Student: A tryptophan sits in one of the helices of the site on our target, a type II toxin-antitoxin system VapC family toxin from an unclassified Rhizobium. The binder is a nanobody, and numbering is sequential along each chain.

The target is: MSVIIDTNVLVRAIVQDNAEEAERAMAVLAAHEVVIPNQTFCELIWVLGRVYKLSHGELIGVVSAWSDTEGVVVDTAAVAAGLAIMKRGGDFADGIVAFEGRRMGGSVLATFDRRAARILADEGNECILV

The starting nanobody is: EVQLVESGGGLVQPGGSLRLSCAASDYSVIFNMMGWYRQAPGKGREFVAAISEGIVPNYADSVKGRFTISRDNSKNTVYLQMNSLRAEDTAVYYCAAWKFGPDFSRYWGQGTQVTVSS

In silico complex, binder last:
């Protein structure tokens, strides 16, 4: 059985700050092939960064380690796009948004964020600064 | 690099018992979970049982009541006591160990054959 994993299951397994919940999360992750949707990854990275104060480098490590694990299914192309943005100092979610939007037929990302637009453009994502 | 070494496989008659062992080669690594998977010919690898560092076991429904998993954290070793063996339990049994955290990793043994046959 292949199981779709939500953000909190991953948080419990990674942070280990609640022993009982961490045990249950680890049991699910061990017993099944798992699927991590892009939304779950984006939420996970935000929570780990903002709530648990992981550094940018540590967050890159999280995405890399969990996406490269046998038995963990991810949207490989989208995750690669997110990682490319992170490695330029940007936000993982911005890379995911740009990638998913293009896959749906979009060509240009509109944003208020000048820094995000610059980083996205450096990776080949055309932006309109609004 | 961590290596997992399984032992205890063999040929038994239906109703018989076997005890599998798996030792990790690097004592400096403490695994959050250790466990067993199995793979029958022509089939995918399936979960059998796992046990946490806190000694909390979990079993696949197909083996509950017949198999018992245990571990010795001081020896970095996991055991699988297999009782009431059936022909359907015939497979290569693989040891697995997990390190959960930001740097998630999972390690596999080379496998040990268990054959249940008259």
């Amino acid at each position: 059985m292949s199981v779709i994993i939500d953000t909190n299951v991953l948080v419990r397994a990674i942070v280990q700050d609640n022993a009982e919940e961490a045990e249950r999360a680890m049991a699910v992750l061990a017993a099944h092939e798992v699927v991590i949707p892009n939304q779950t990854f984006c939420e996970l990275i935000w929570v780990l960064g903002r709530v648990y104060k992981l550094s940018h480098g540590e967050l890159i490590g999280v995405v890399s380690a969990w996406s490269d694990t046998e038995g963990v299914v991810v949207d490989t192309a989208a995750v690669a796009a997110g990682l490319a943005i992170m490695k330029r100092g940007g936000d993982f979610a911005d890379g995911i948004v740009a990638f998913e939007g293009r896959r749906m037929g979009g060509s240009v990302l509109a944003t208020f964020d000048r820094r995000a637009a610059r980083i996205l453009a450096d990776e080949g994502n055309e932006c309109i600064l609004v | 690099e961590v290596q997992l070494v399984e032992s205890g496989g063999g040929l038994v008659q239906p109703g018989g018992s076997l005890r599998l062992s798996c030792a990790a080669s690097d004592y400096s690594v403490i695994f959050n979970m250790m466990g067993w998977y199995r793979q029958a010919p022509g089939k995918g690898r399936e979960f059998v049982a796992a046990i946490s560092e806190g000694i909390v076991p979990n079993y696949a429904d197909s083996v509950k009541g017949r198999f018992t998993i245990s571990r010795d954290n001081s020896k970095n070793t996991v055991y699988l006591q297999m009782n009431s063996l059936r022909a359907e339990d015939t497979a290569v049994y693989y040891c697995a160990a997990w390190k959960f955290g930001p740097d998630f990793s999972r390690y596999w043994g080379q496998g040990t054959q268990v054959t249940v046959s008259s």

How do they meet?

Tutor: All the structures and outcomes here come from computation, not measurement. That tryptophan, target Trp66, touches Phe100 and Phe104 in the binder's CDR3 loop and hydrogen-bonds to the backbone of binder Gly101. CDR1 rests on target Met26, CDR2 meets target Glu23, and the framework reaches target Ala30, Ala31 and Glu70.

Student: Does the first step, S52D, F104N and R106H on the binder, compromise recognition?

Tutor: Yes, predicted recognition suffers badly, so the starting design stays. The variant cannot be placed reliably. Aspartate would bring a negative charge to target Glu23, where serine makes a hydrogen bond. Asparagine removes a ring from target Trp66 and Thr69, and histidine may not reach the target's Glu70 backbone as arginine does. Any of these could contribute.

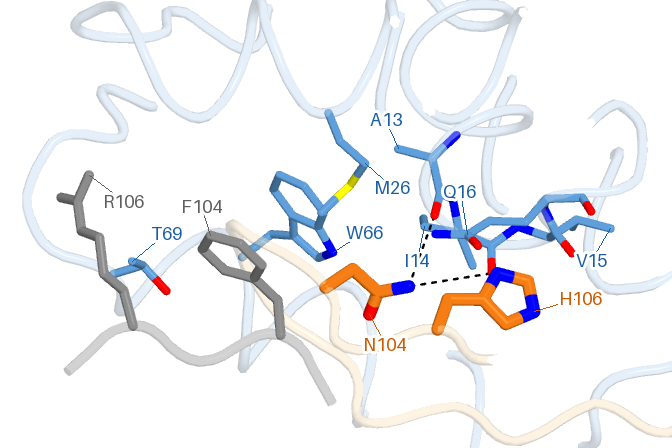
F104N and R106H with target residues including Trp66 and Thr69, old side chains in gray, new in orange and the target in blue. Only one of the repeated predictions is pictured each time, with dashes for its possible hydrogen bonds; the discussion ignores those that don't recur across predictions.

Student: If N58S were the only difference, would binding remain the same?

Tutor: Yes, it is predicted to stay about the same, and the mutation is not carried forward. Both asparagine and serine only graze target Ala27 from CDR2, so there is probably little to lose by shortening this side chain.

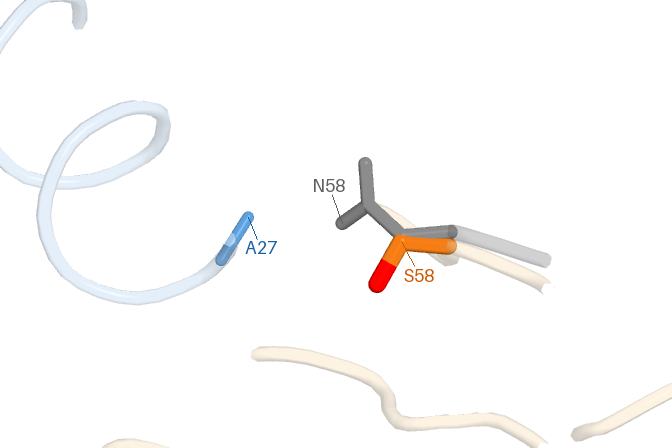
N58S beside target Ala27.

Student: Would N32V, V56Y and P102F hurt the binder's grip?

Tutor: Yes, they weaken predicted binding and are dropped. Binder position 32 still lies against target Met26, and 56 against target Glu23. Phenylalanine at 102 keeps proline's contacts with target Ile14 and Leu54 and adds Val62. These contacts don't explain the decline, but they show that touching more need not help.

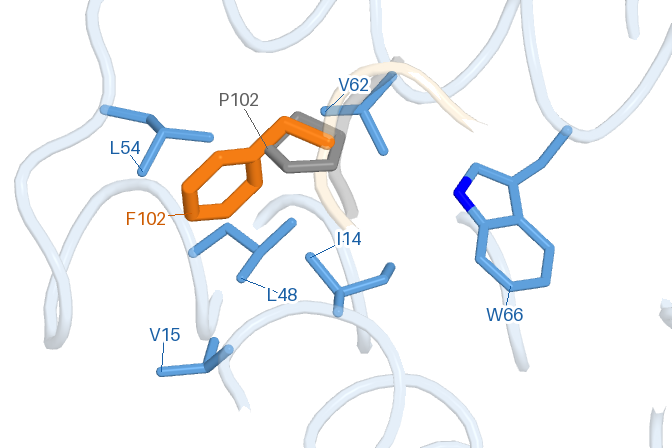
P102F among target Ile14, Leu54, Val62 and Trp66.

Student: Briefly, what is the expected effect of S52T with G54V?

Tutor: They are expected to diminish binding, so neither stays. Both new CDR2 side chains press against target Glu23, but serine's hydrogen bond to it disappears. Covering a carboxylate while removing a polar partner could be costly.

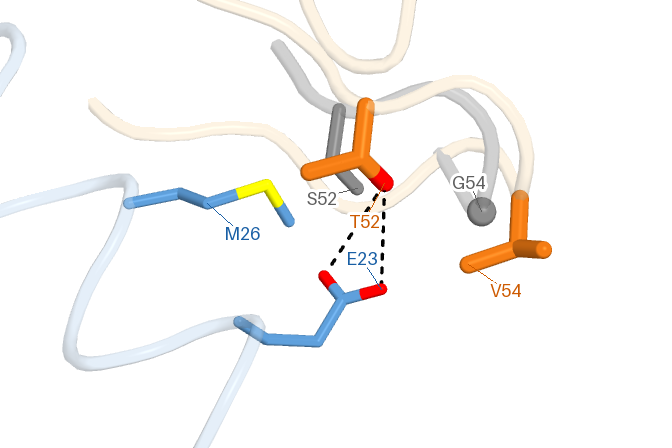
S52T and G54V with target Glu23 and Met26.

Student: Would you keep P102L or drop it?

Tutor: Keep it; predicted binding improves, making this the best design so far. Proline touches target Ile14 and Leu54, whereas leucine settles on target Val62. Binder Asn32 and the backbone of binder Phe100 also gain hydrogen bonds to target Gln16. Releasing proline's backbone constraint may let CDR3 sit better.

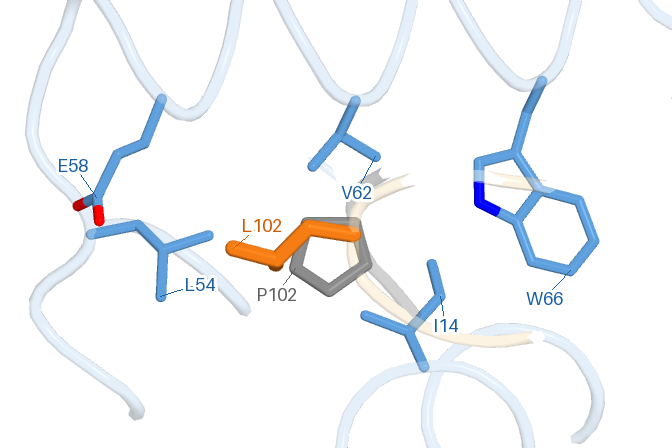
P102L with target Ile14, Leu54 and Val62.

Student: Does adding G54D compromise recognition?

Tutor: No, predicted recognition is essentially unaffected, and glycine stays. Where glycine only brushes target Glu23, aspartate puts a like charge nearby, and binder Asn32 loses its bond to target Gln16. Solvent may soften the repulsion.

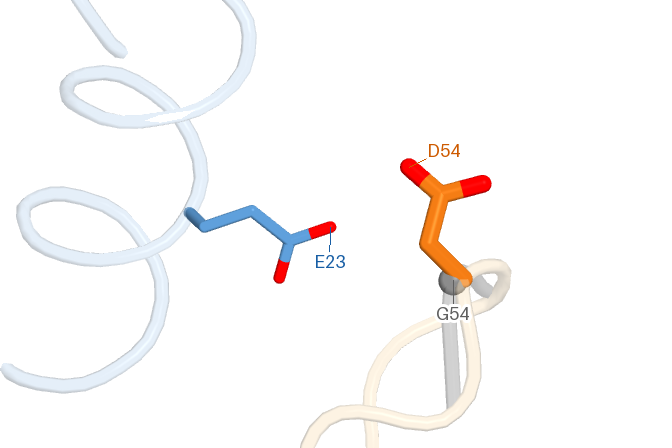
G54D beside target Glu23.

Student: If M33R and N58Q were the only differences from the best design so far, would binding remain the same?

Tutor: No, predicted binding falls sharply, so both go. There is no dependable model of the variant's complex. Binder Met33, in CDR1, lies on target Met26 and Ala30, a nonpolar patch that probably suits arginine poorly. Binder Asn58 hardly meets target Ala27, though its replacement may share the blame.

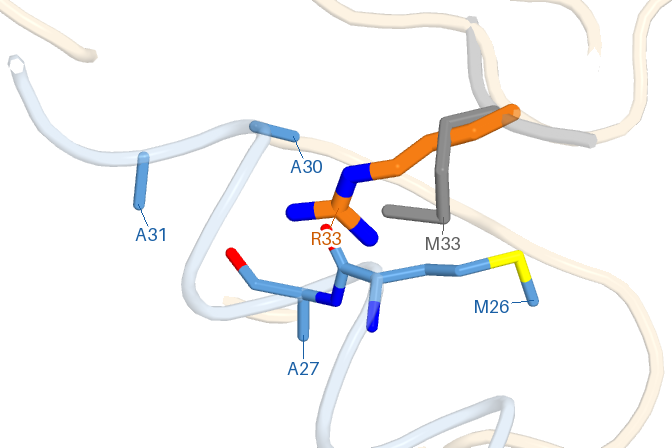
M33R laid onto the earlier design's pose, with target Met26, Ala27, Ala30 and Ala31.

Student: Would V56I with F104G hurt the grip?

Tutor: Yes, modelled binding weakens, and the pair is dropped. Isoleucine keeps valine's contact with target Glu23, but glycine gives up most of the ring's packing against target Trp66, Thr69 and Val72. Both hydrogen bonds to target Gln16 vanish too. Binder Asp103 now touches target Ala65, apparently without making up the loss.

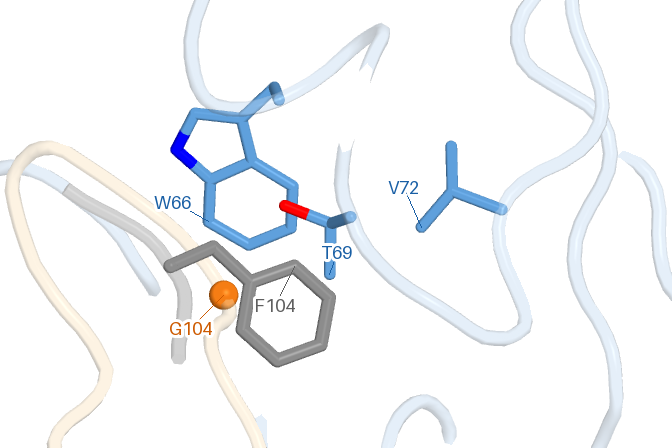
F104G with target Trp66, Thr69 and Val72.

Student: In short, what should S52Q and F104I do to binding?

Tutor: They are expected to diminish it greatly, so neither is kept. Glutamine hydrogen-bonds to the backbone of target Glu23, and both it and binder Ile55 lean on that residue. Isoleucine at 104 retains target Trp66 and Thr69 but misses Val72. Hydrophobicity may not replace the ring's shape, or glutamine may be too long for serine's place.

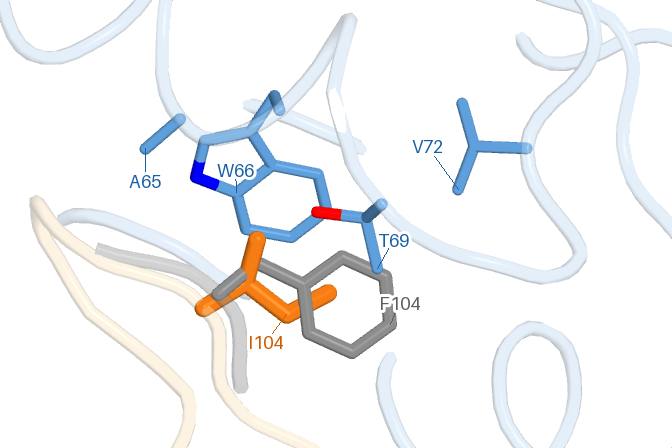
F104I with target Ala65, Trp66, Thr69 and Val72.

Student: Would you keep or drop S28T with G54N?

Tutor: Keep them; predicted binding improves, and both join Leu102 in the best design so far. Asparagine turns glycine's glancing contact with target Glu23 into a hydrogen bond, while binder position 28, in CDR1, has no lasting contact either way. The neutral donor is the likelier cause, though it isn't isolated. The gain comes despite binder Asn32 losing target Gln16 and binder Phe47 leaving target Ala30.

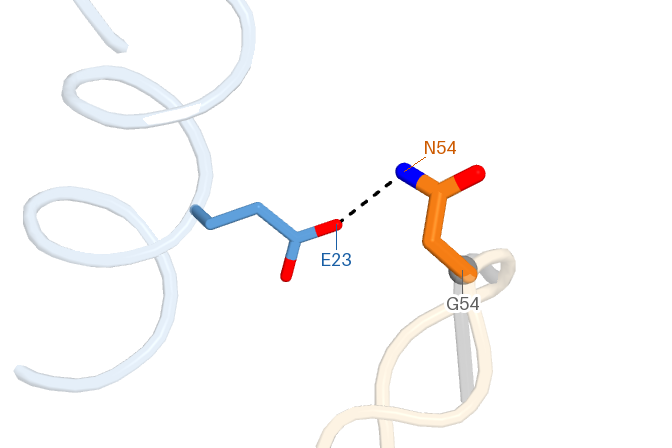
G54N beside target Glu23.

Student: Does N58R compromise recognition?

Tutor: Yes, predicted recognition is compromised, so this variant is set aside. Arginine lies against target Ala27, which asparagine only skims. That closer contact doesn't account for the loss.

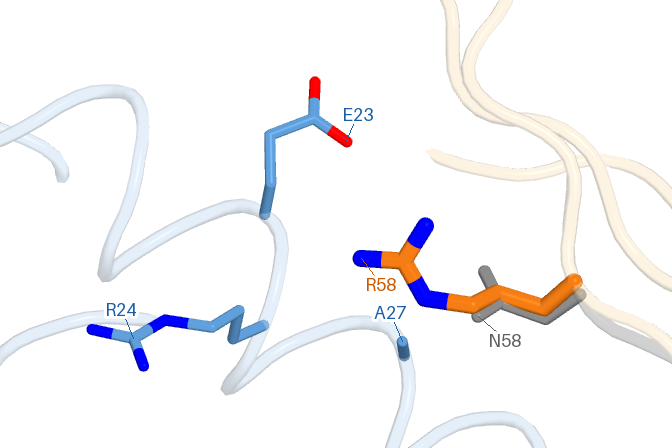
N58R with target Glu23, Arg24 and Ala27.

Student: With only W98I and F104K changed, would binding remain the same?

Tutor: No, it is predicted to decrease, and both are dropped. Isoleucine, in CDR3, still meets target Ala30. Lysine touches target Trp66 and Thr69 but loses Val72 and the backbone bond to Thr69, and its charge may suit this largely nonpolar patch poorly. Elsewhere, binder Met33 leaves target Ala30, while binder Asn32 and Trp108 gain contacts.

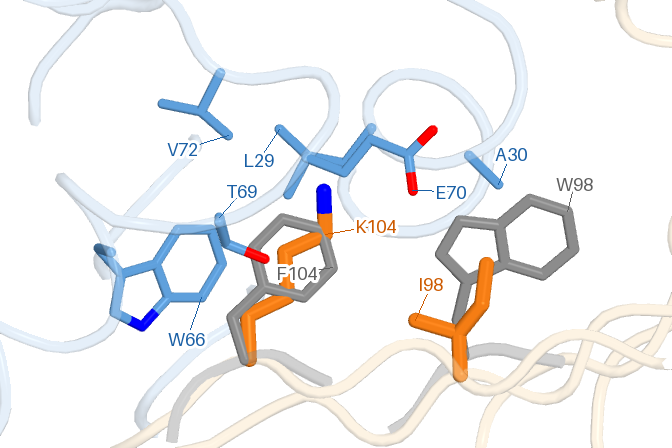
F104K and W98I with target Ala30, Trp66, Thr69 and Val72.

Student: Would E53S hurt the grip?

Tutor: Yes, predicted binding weakens, so glutamate stays. Neither side chain at this CDR2 position touches the target consistently, yet binder Met33 loses target Ala30. An indirect effect on loop shape is possible, but the contacts leave the cause open.

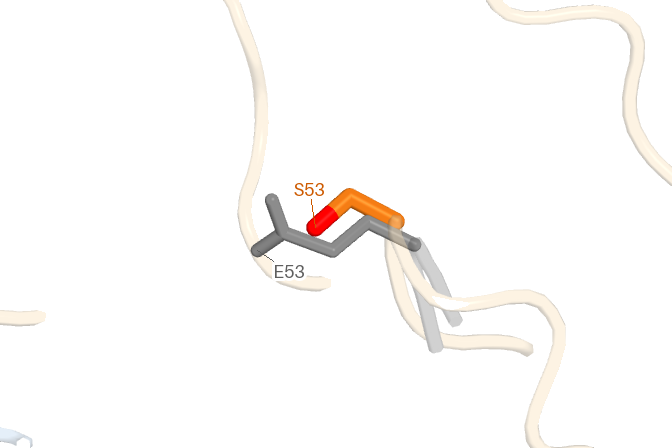
E53S, with no target residue near enough to draw.

Student: What is the short answer for N54S, F100L and L102F?

Tutor: They are expected to diminish binding greatly, and none is kept. Serine preserves the bond to target Glu23. Leucine at 100 holds target Met26 and Trp66 but loses Leu29, while phenylalanine at 102 spreads from target Val62 onto Ile14, Val15 and Leu54. Among other shifts, binder Phe104 loses target Val72. Moving bulk along CDR3 may unseat the loop.

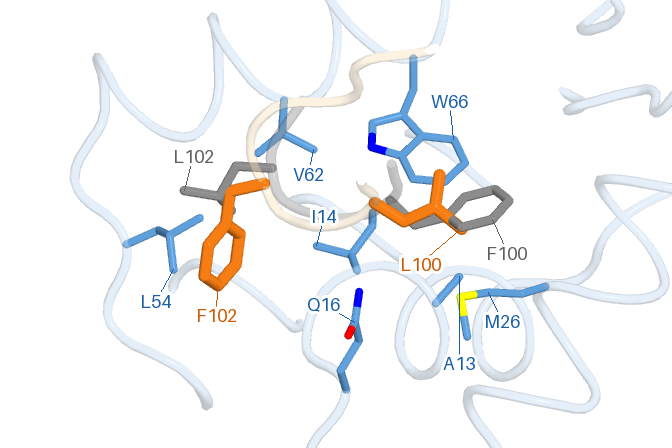
F100L and L102F with target Ile14, Met26, Val62 and Trp66.

Student: Would you keep or drop N54G with L102P?

Tutor: Drop them; predicted binding suffers. Restoring these starting residues removes a hydrogen bond to target Glu23 and trades target Val62 for Ile14. Binder Met33 and Phe104 also lose packing. Binder Thr28 is still present, so it doesn't sustain the earlier gains by itself.

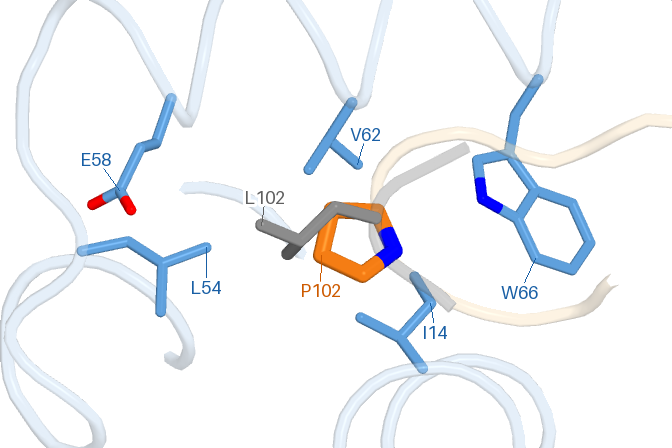
L102P with target Ile14, Leu54 and Val62.

Student: Do N58R, W98F and R106K together compromise recognition?

Tutor: No, predicted recognition improves, and all three enter the best design so far. Arginine at 58 rests on target Ala27, and phenylalanine keeps tryptophan's contact with target Ala30. Lysine, in CDR3, gives up the salt bridge and packing with target Glu70, but still bonds to its backbone and now touches target Thr69. Binder Phe104 gains target Leu29 and binder Ser52 packs against target Glu23, although binder Met33 leaves target Ala30. Since N58R alone is unfavorable, the benefit probably comes from one or both of the others, or from the combination.

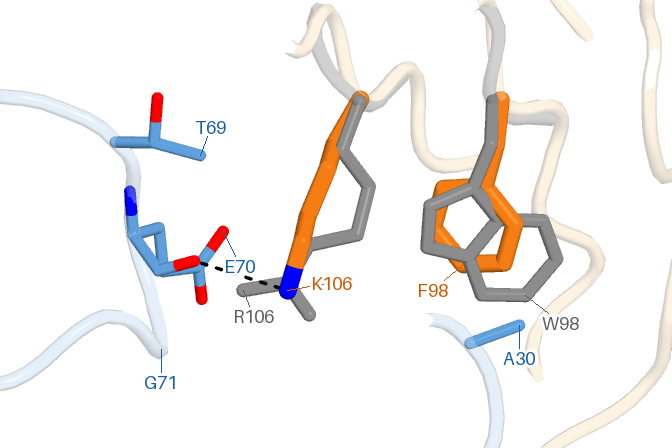
R106K and W98F with target Ala30, Thr69 and Glu70.

Student: If S52G and F100Q were the only differences from that design, would binding remain the same?

Tutor: No, it is predicted to drop steeply, so both go. Glycine loses serine's hydrogen bond to target Glu23, though neighboring backbone groups form new ones. Glutamine bonds to target Gln16 and the Ala13 backbone but loses Leu29, and binder Gly101 loses its bond to target Trp66. The new polar contacts seem a poor exchange for the original fit.

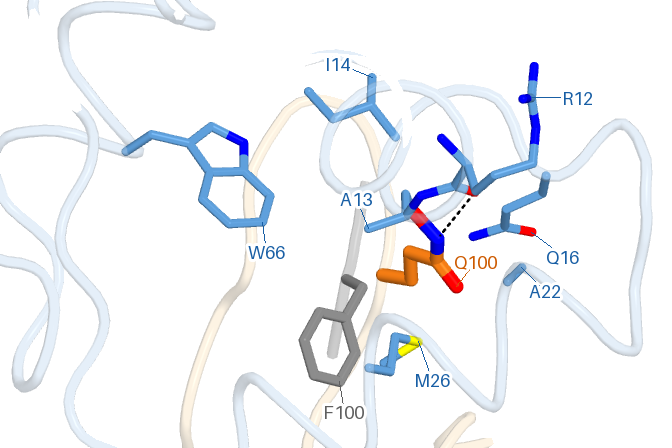
F100Q with target Ala13, Gln16, Met26 and Trp66.

Student: Would G101I hurt the grip?

Tutor: Yes, predicted binding weakens greatly, and glycine stays. Isoleucine touches target Gln16, but the backbone bond to target Trp66 is gone. Binder Phe100 loses its bond to target Gln16, and binder Leu102 slides from target Val62 to Leu54. The loop probably needs glycine's small size or backbone freedom here.

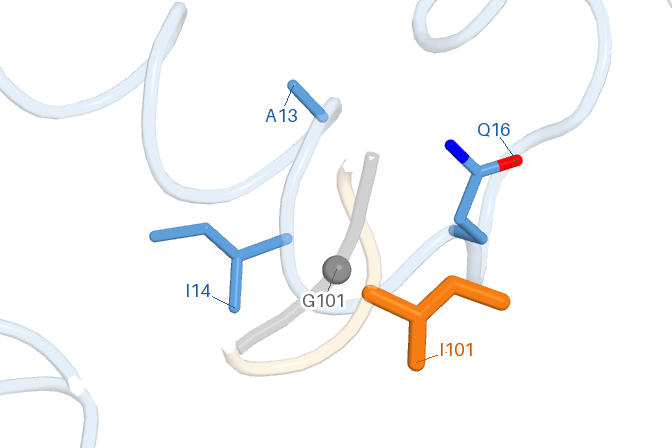
G101I with target Ala13, Ile14 and Gln16.

Student: Which design is best overall?

Tutor: The one carrying S28T, G54N, N58R, W98F, P102L and R106K. It is predicted to bind far better than the start, with a confidently modelled interface.

Its sequence is: EVQLVESGGGLVQPGGSLRLSCAASDYTVIFNMMGWYRQAPGKGREFVAAISENIVPRYADSVKGRFTISRDNSKNTVYLQMNSLRAEDTAVYYCAAFKFGLDFSKYWGQGTQVTVSS

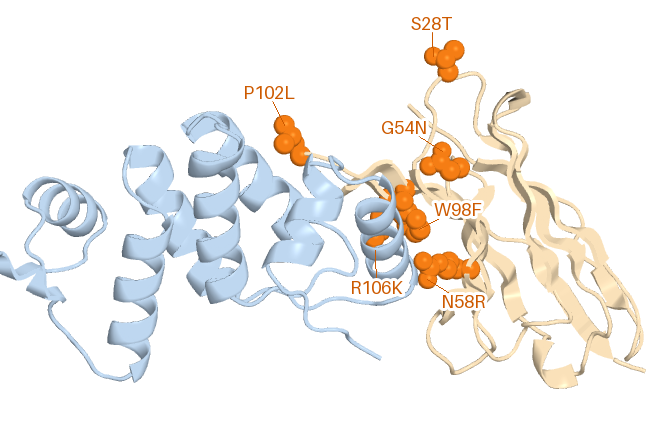
The whole final complex, target pale blue and binder pale orange, with side chains that differ from the start as orange spheres.

Student: So what does this target want from a binder?

Tutor: The predictions favor a hydrophobic CDR3 around target Trp66. Binder Phe100 covers target Met26 and Leu29, binder Phe104 covers target Leu29, Trp66, Thr69 and Val72, and between them Gly101 supplies a backbone bond while Leu102 meets target Val62. Single mutations support that glycine and leucine; the case for the rings rests on combined ones.

Near target Glu23, they favor small, neutral hydrogen-bond donors: binder Ser52 and probably Asn54, although the latter's bond is not evident in the final model. They also favor keeping binder Met33 and Glu53, and accept Arg58 alongside Phe98 and Lys106.

They argue against bulk at binder position 101, proline at 102, losing the rings at 100 and 104, and probably charge at 33 or 52. Extra contacts alone do not reliably improve predicted binding.